Reshaping a nanobody against a bacterial nucleotidyltransferase domain

A surface that mixes hydrophobic side chains with acids and bases poses a chemical problem: a binder must cover the greasy parts without stranding a charge or facing it with a like one. The target here, a bacterial nucleotidyltransferase domain-containing protein, offers such a surface across its helices, strands and loops. All structures and changes in binding described here come from computer prediction, with nothing measured at the bench.

Target sequence: MPGIFFPSSSPRFADPGRTVAELKTLSSALGERNALIERICLFGSYAEGNACARSDADVLVVLSRDRRPVRERLEEFLLAFADAPVPVDVLVCTRSELDEARKEGNRFMNRAASGIDLYRRV

Starting nanobody: QVQLQESGGGLVQAGGSLRLSCAASERISSSYTVGWFRQGPGKEREFAAAIILAGDRTYYADSVKGRFTISRDNDKNTVYLQMNSLKPDDTAVYYCAASKYGTRRYFRSGESVDYWGQGTQVTVSS

Predicted complex (target, then binder):
């Protein structure tokens, strides 16, 4: 039913656990559709258990490789998380970019990569 | 290692305009976010404006929205902050900042900033 307004069906996720579960479901679907995705990690307030009603979710997508311009890479994943139950801030990197950032001691990337796995390719 | 150099600060009367520049010592990838923070007398450093170089997406603190415009010049590795309708409350040291991997929220808090400039003084007189 495209084009129908659903104002009463707006997300009202007061339960952070349910939000994380929905993000896991969305992330699994993304991983199954895109073979380049190695991991999707949740970090920030939802991963730390201190999210509030105004909290955005923070997500790191780790790709095995990607030689596209960063803008194209980022646009794909912003669209992919558009259906999430809360706003999602997305960071996208390749495995090699992640390894480099961690070798450099980048505190932000270490925190992001140490979050909750929403998806991990076996 | 990226070094950031600010320029364009100075003294200006209220209602006036200034343009700050932030030059990077080397070409930085489009994955970076570059922006401006400011610290007024006796205040904590606060976020002012940012540009995500991939797609030139910009965002601003509420206190400067509509008056400040951030932009960049790819050819010169330079980011600009055009400051219009300046108020005495805009008096501060303005710092350029760059983040290789940060999100919007963590850039605004400064937590993801990898490189800071040394700052340039902006003084707005009445």
């Amino acid at each position: 039913m495209p084009g129908i307004f659903f104002p009463s069906s707006s997300p009202r996720f007061a339960d952070p656990g349910r939000t994380v579960a929905e993000l896991k479901t969305l992330s699994s679907a993304l991983g199954e559709r895109n073979a380049l995705i190695e991991r999707i990690c949740l970090f920030g307030s939802y991963a730390e258990g201190n999210a509030c009603a105004r909290s955005d979710a923070d997500v790191l997508v780790v790709l095995s490789r990607d030689r596209r311009p960063v803008r194209e890479r980022l646009e794909e994943f912003l669209l992919a998380f558009a259906d999430a139950p809360v706003p999602v801030d997305v960071l996208v990197c390749t495995r090699s970019e992640l390894d480099e950032a961690r070798k450099e001691g980048n505190r932000f990337m270490n925190r992001a990569a140490s979050g909750i796995d929403l998806y991990r390719r076996v | 290692q990226v070094q950031l150099q600010e320029s364009g600060g100075g003294l200006v009367q209220a209602g006036g305009s200034l343009r700050l520049s932030c030059a990077a010592s080397e070409r930085i990838s489009s994955s970076y976010t570059v922006g401006w923070f400011r610290q007024g007398p006796g205040k904590e450093r606060e976020f002012a404006a940012a540009i995500i170089l991939a797609g030139d997406r910009t965002y601003y603190a509420d206190s400067v929205k509509g008056r400040f415009t951030i932009s960049r010049d790819n050819d010169k590795n330079t980011v600009y902050l055009q400051m219009n309708s300046l108020k005495p409350d805009d008096t501060a040291v303005y710092y350029c900042a760059a983040s290789k991997y940060g999100t919007r929220r963590y850039f605004r808090s400064g937590e993801s900033v990898d490189y800071w400039g040394q700052g340039t003084q902006v003084t707005v007189s009445s």

Residues are numbered sequentially along each chain, not by an antibody scheme. Replacements are always in the binder, and each mutant is built from and compared with the reference, the best design so far. Initially CDR3 makes most of the contacts, while CDR1 and CDR2 rest near target Val70 and Arg71.

The first mutant combines G102N, Y106R and E111R in CDR3. Gly102 grazes target Phe108, Tyr106 lies against target Phe43 and Phe108, and Glu111 forms a salt bridge with target Arg111. Predicted affinity is far lower, and no reliable pose emerges. Losing an aromatic contact and turning attraction into repulsion could both contribute.

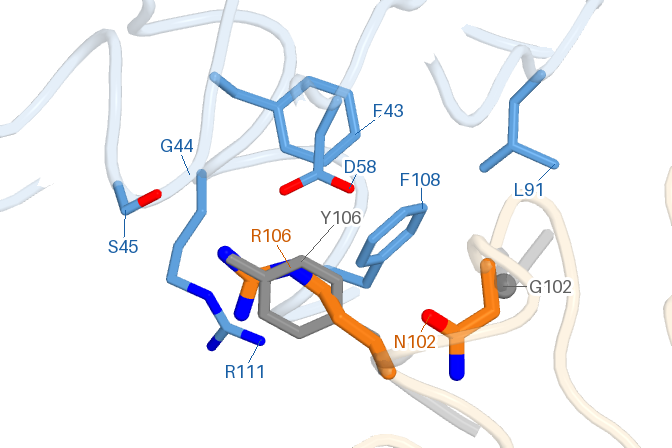
Y106R and G102N near target Phe43, Asp58 and Phe108, with old side chains gray, new ones orange and target residues blue. Throughout, dashed lines are the polar contacts of just the one model drawn; some don't hold up in repeat predictions, and the text doesn't count them.

Y101L and Y106E change two CDR3 tyrosines, the former touching target Leu91, Ala101 and Met109, the latter target Phe43 and Phe108. The pair is expected to reduce affinity sharply, leaving the binding position uncertain. These hydrophobic patches may need broad rings.

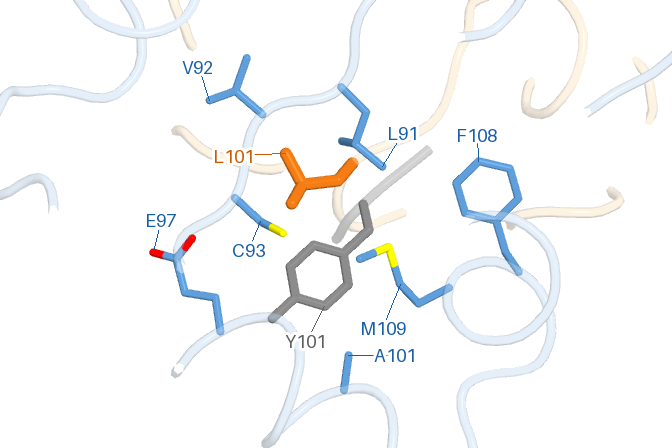
Y101L, overlaid on the earlier pose, near target Leu91, Ala101 and Met109.

Y101F removes just the hydroxyl from that same Tyr101, while R105F replaces a CDR3 arginine paired with target Asp58. Predicted affinity is lower, again without a dependable pose. Either the hydroxyl or the charge could matter.

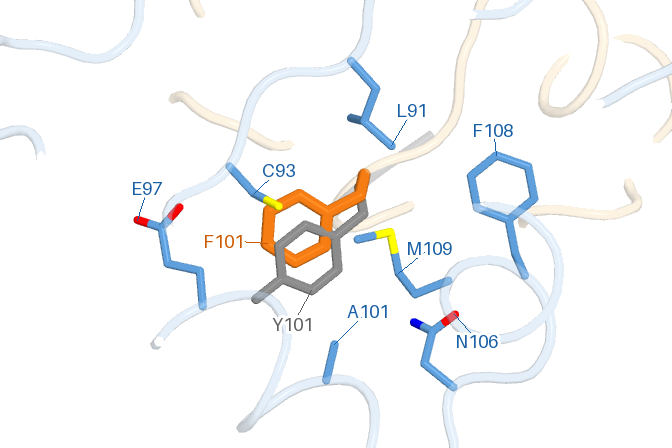
Y101F among target Leu91, Glu97, Ala101 and Met109.

Next come S31F in CDR1, where serine touches target Val70, and G55Y in CDR2, where glycine brushes target Arg71. Predicted affinity is higher, and this mutant becomes the reference. Phe31 finds no lasting partner, but Tyr55 covers target Leu74 and Leu78, a plausible source of the gain. Binder Tyr32 also engages target Val90 and Leu91, and binder Asp56 pairs with target Arg71, although binder Arg105 loses its salt bridge.

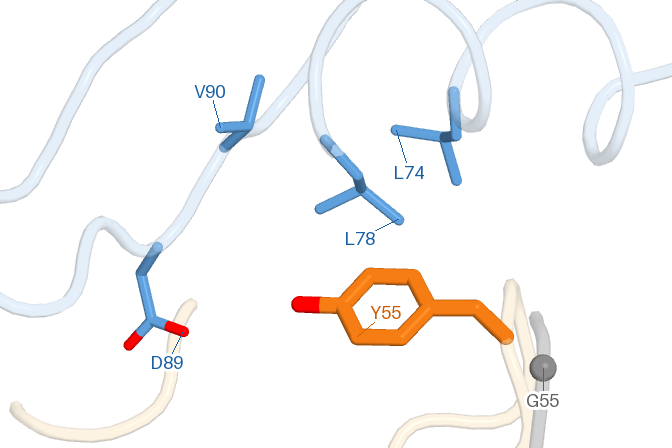
G55Y near target Leu74 and Leu78, with the old binder overlaid on the new pose.

T103N and R104N alter the middle of CDR3. Thr103 hydrogen-bonds to target Asp58 and touches Asp89, while Arg104 pairs with target Asp56 and bonds through its backbone to Asp89. The change is expected to reduce affinity greatly. Asn103 rests on target Asp89 and Leu91, Asn104 loses contact, and the binder shifts. Weaker anchoring to the aspartates is a likely cause.

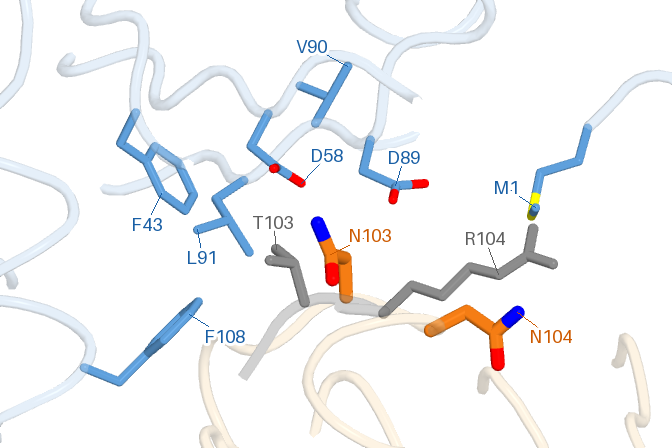
T103N and R104N near target Asp58, Asp89 and Leu91.

In CDR1, S29D and S30N replace serines with no steady partners, and Y32A removes the ring touching target Val90 and Leu91. Together they are expected to enhance affinity, and all pass into the reference. The binder repositions: Asp29 forms a salt bridge with target Arg71 and backbone hydrogen bonds with Val70 and Arg71, while Asn30 and Ala32 make only glancing contact. Binder Tyr101 now reaches target Cys93 and Glu97. Perhaps the smaller residue at 32 lets the loop settle where the new acid can work.

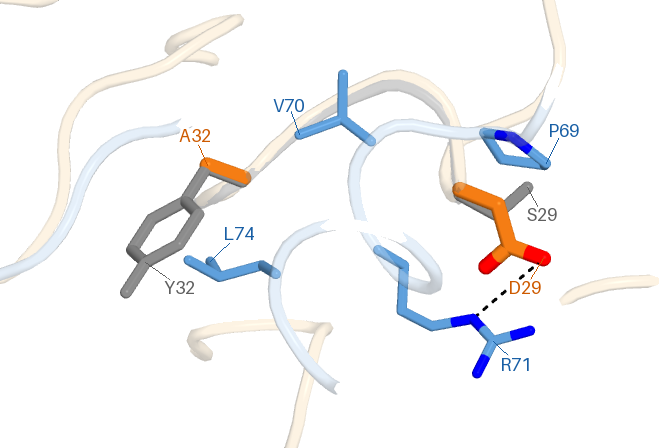
S29D and Y32A near target Pro69, Val70, Arg71 and Leu74, with the old binder overlaid on the new pose.

Y101H is then paired with R105F. Tyr101 now touches target Val70, Cys93, Glu97 and Met109 and hydrogen-bonds to Glu97, and Arg105 again pairs with target Asp58. Predicted affinity falls. His101 keeps some packing and bonds to the backbone of target Val92 but misses Glu97, while Phe105 merely skims target Asp89. Both lost links to acids may count.

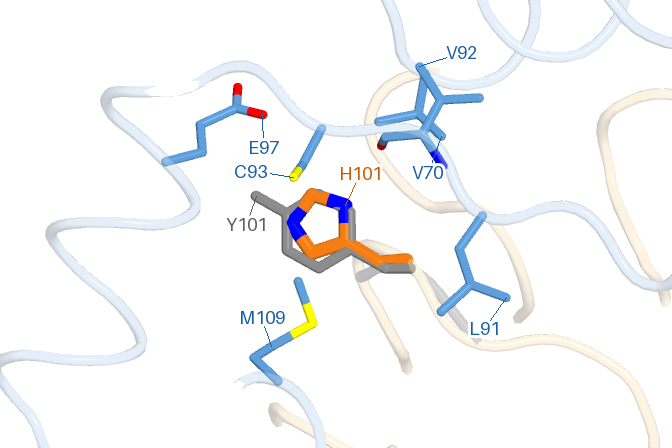
Y101H near target Val92, Cys93, Glu97 and Met109.

D29S, L53R and R104V span all three CDRs. Asp29 holds target Pro69, Val70 and Arg71, Leu53 leans on target Arg71, and Arg104 lies against target Asp89. This mutant has lower predicted affinity. The pose moves, Ser29 and Val104 lose contact, and Arg53 meets target Val70 instead. Removing an acid and adding a base near target Arg71 is probably unfavorable.

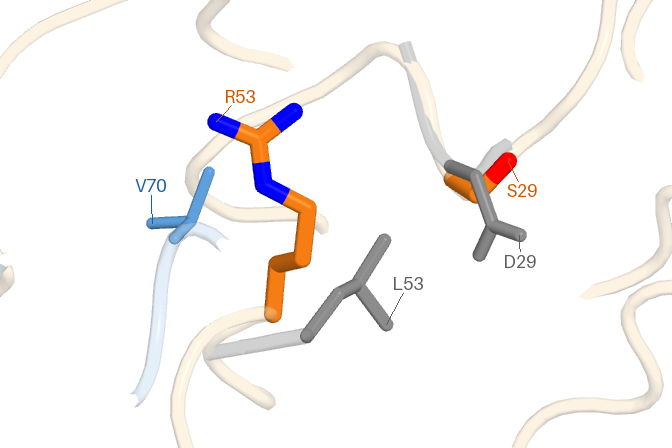
D29S and L53R near target Val70, with the old binder overlaid on the new pose.

D29Y changes that aspartate again, alongside A54K, where alanine touches target Leu74 and Glu75, and S112M, where a CDR3 serine touches target Phe108. Predicted affinity drops steeply, and the complex cannot be placed with confidence. The missing acid or crowding by longer side chains could be responsible.

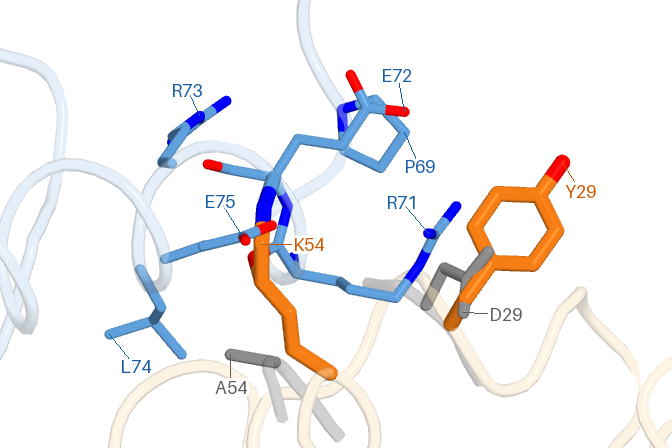
A54K and D29Y near target Pro69, Arg71, Leu74 and Glu75.

Y106E replaces the ring against target Phe43, Asp58 and Phe108, and E111K replaces the partner of target Arg111. A large reduction in affinity is expected. Glu106 still touches both phenylalanines but sits near target Asp58, and Lys111 sits near target Arg111. Each faces a like charge, suggesting repulsion.

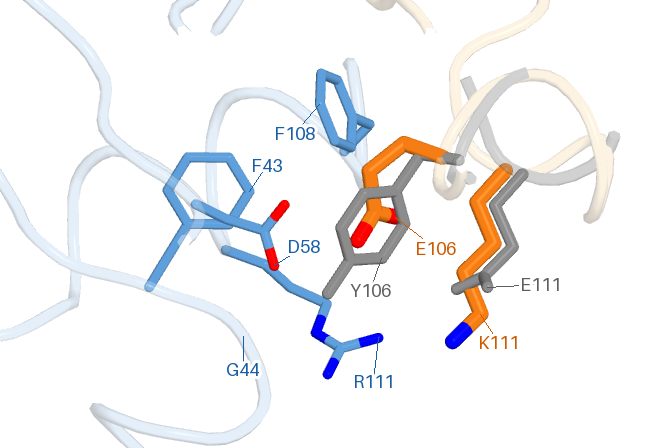
Y106E and E111K near target Phe43, Asp58, Phe108 and Arg111.

I52R, L53Y and A54D rewrite part of CDR2, where Ile52 grazes target Leu74, Leu53 touches target Arg71, and Ala54 touches target Leu74 and Glu75. Predicted affinity is essentially unchanged, so the reference stays. Arg52 bonds to the backbone of target Val90, Tyr53 keeps the Arg71 contact, and Asp54 meets target Leu74 and Leu78. Binder Asp29 loses part of its hold on target Arg71, perhaps offsetting the gains.

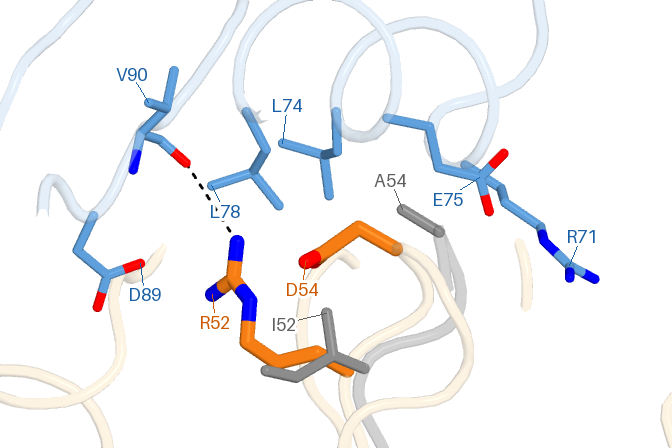
A54D and I52R near target Leu74, Leu78 and Val90.

With E111V and S112W, hydrophobic residues replace the glutamate paired with target Arg111 and the serine against target Phe108. Predicted affinity is much lower, and no convincing pose results. Valine cannot form the salt bridge, and tryptophan may not fit.

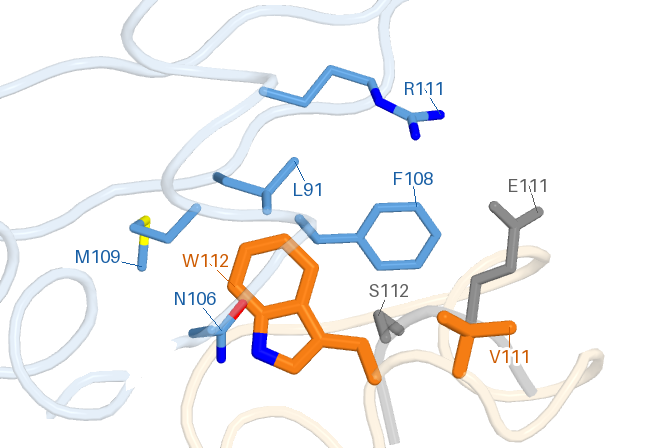
S112W and E111V near target Asn106, Phe108 and Arg111.

Y101M and Y106N revisit the tyrosines, the former on the patch around target Cys93 and Glu97, the latter on target Phe43, Asp58 and Phe108. They are expected to reduce affinity substantially. Met101 retains much of the packing but no hydrogen bond, and Asn106 touches only target Phe108. Neither seems to match tyrosine's combination of ring and hydroxyl.

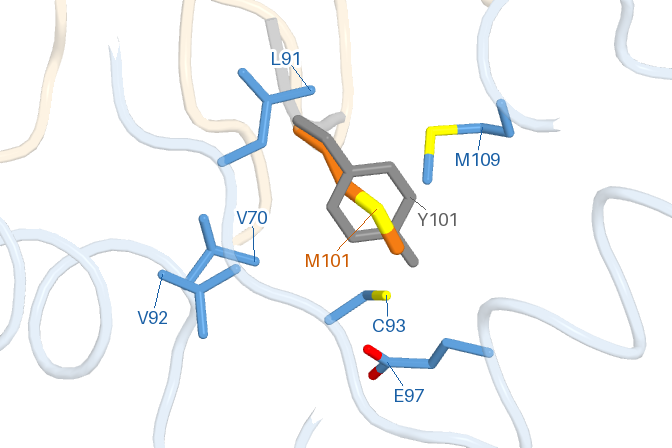
Y101M near target Cys93, Glu97 and Met109.

Another mutant carries A54H, Y101I and T103R. Ala54 adjoins target Leu74 and Glu75, while Tyr101 and Thr103 hydrogen-bond to target Glu97 and Asp89, respectively. Predicted affinity is far lower. With no trustworthy pose, lost hydrogen bonds and added bulk remain only possible explanations.

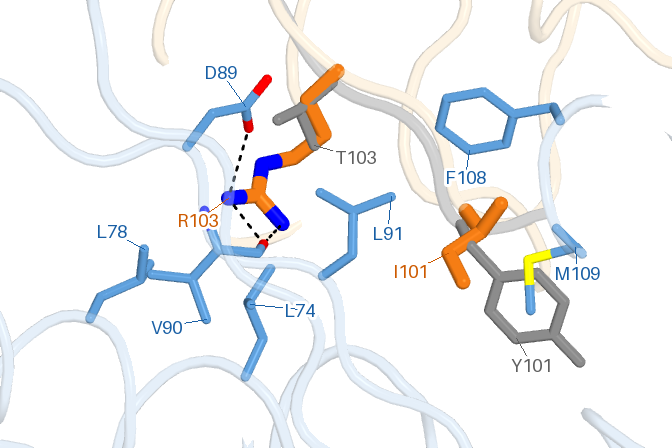
Y101I and T103R near target Asp89, Leu91 and Met109.

A32W enlarges the alanine that brushes target Val70 and Leu74, and R105N replaces the partner of target Asp58. The result is lower predicted affinity. Trp32 packs against target Val70 and Leu91, but the binder shifts, its Asp29 loses its backbone bonds, and Asn105 forms no salt bridge. New packing apparently fails to repay the disturbed contacts.

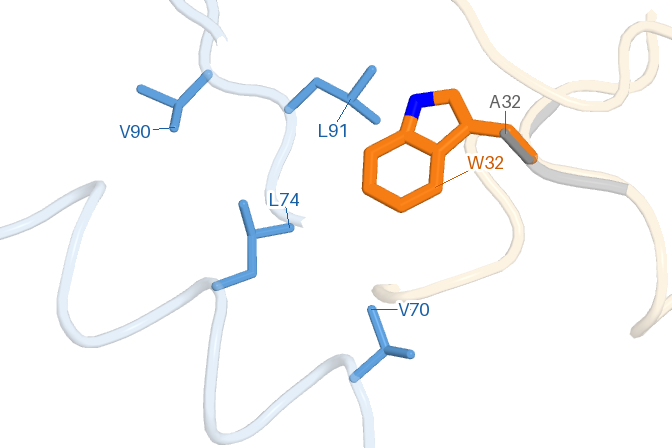
A32W near target Val70 and Leu91, with the old binder overlaid on the new pose.

L53S shrinks the CDR2 leucine against target Arg71, and R108E reverses a CDR3 charge with no steady partner. These replacements are expected to enhance affinity, and the mutant becomes the reference. Ser53 still touches target Arg71, Glu108 remains unpaired, and binder Tyr55 gains packing and hydrogen bonds with target Glu75. Serine may let CDR2 settle closer, though the contacts cannot show whether Glu108 helps.

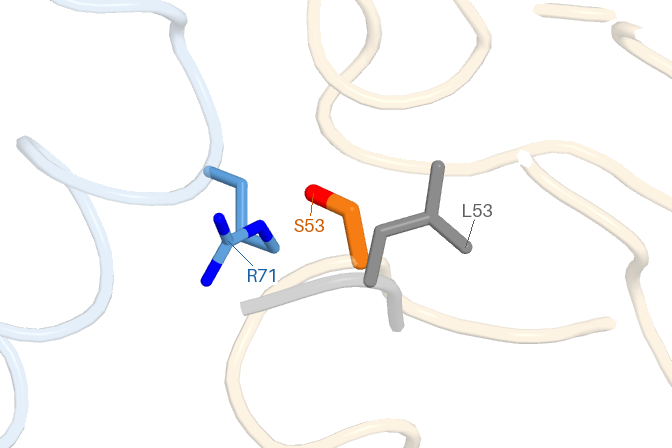
L53S beside target Arg71.

This last mutant is the best overall, carrying S29D, S30N, S31F, Y32A, L53S, G55Y and R108E. Its interface is modelled with confidence, and its predicted affinity is far higher than at the start.

Final nanobody: QVQLQESGGGLVQAGGSLRLSCAASERIDNFATVGWFRQGPGKEREFAAAIISAYDRTYYADSVKGRFTISRDNDKNTVYLQMNSLKPDDTAVYYCAASKYGTRRYFESGESVDYWGQGTQVTVSS

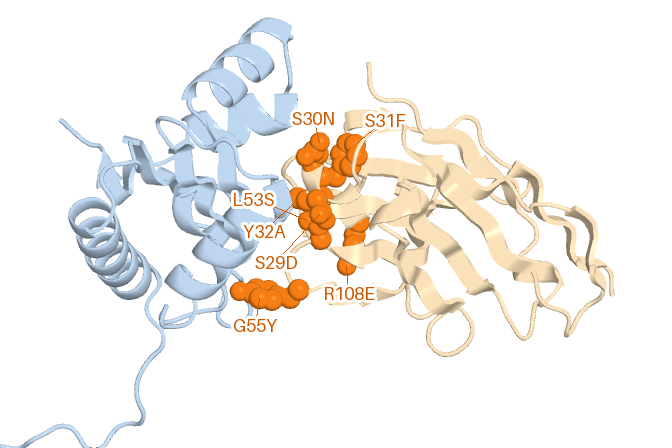
The final complex, with the target pale blue, the binder pale orange and side chains that differ from the start as orange spheres.

Because replacements always came in groups, the lessons for single positions are inferences. In CDR3, the predictions favor tyrosine at 101, against target Cys93, Glu97 and Met109, and at 106, against target Phe43, Asp58 and Phe108. Around these rings they favor matched polar partners: binder Thr103 and Arg104 at target Asp89, binder Arg105 at target Asp58, and binder Glu111 at target Arg111. Binder Asp114 bonds to target Asn106, but was never varied.

In the other loops, the predictions favor an acid at 29 for target Arg71, small residues at 32 and 53, and tyrosine at 55 against target Glu75 and Leu78. They disfavor removing either CDR3 tyrosine, placing an acid near target Asp58 or a base opposite target Arg111, and putting bulky side chains at binder position 112.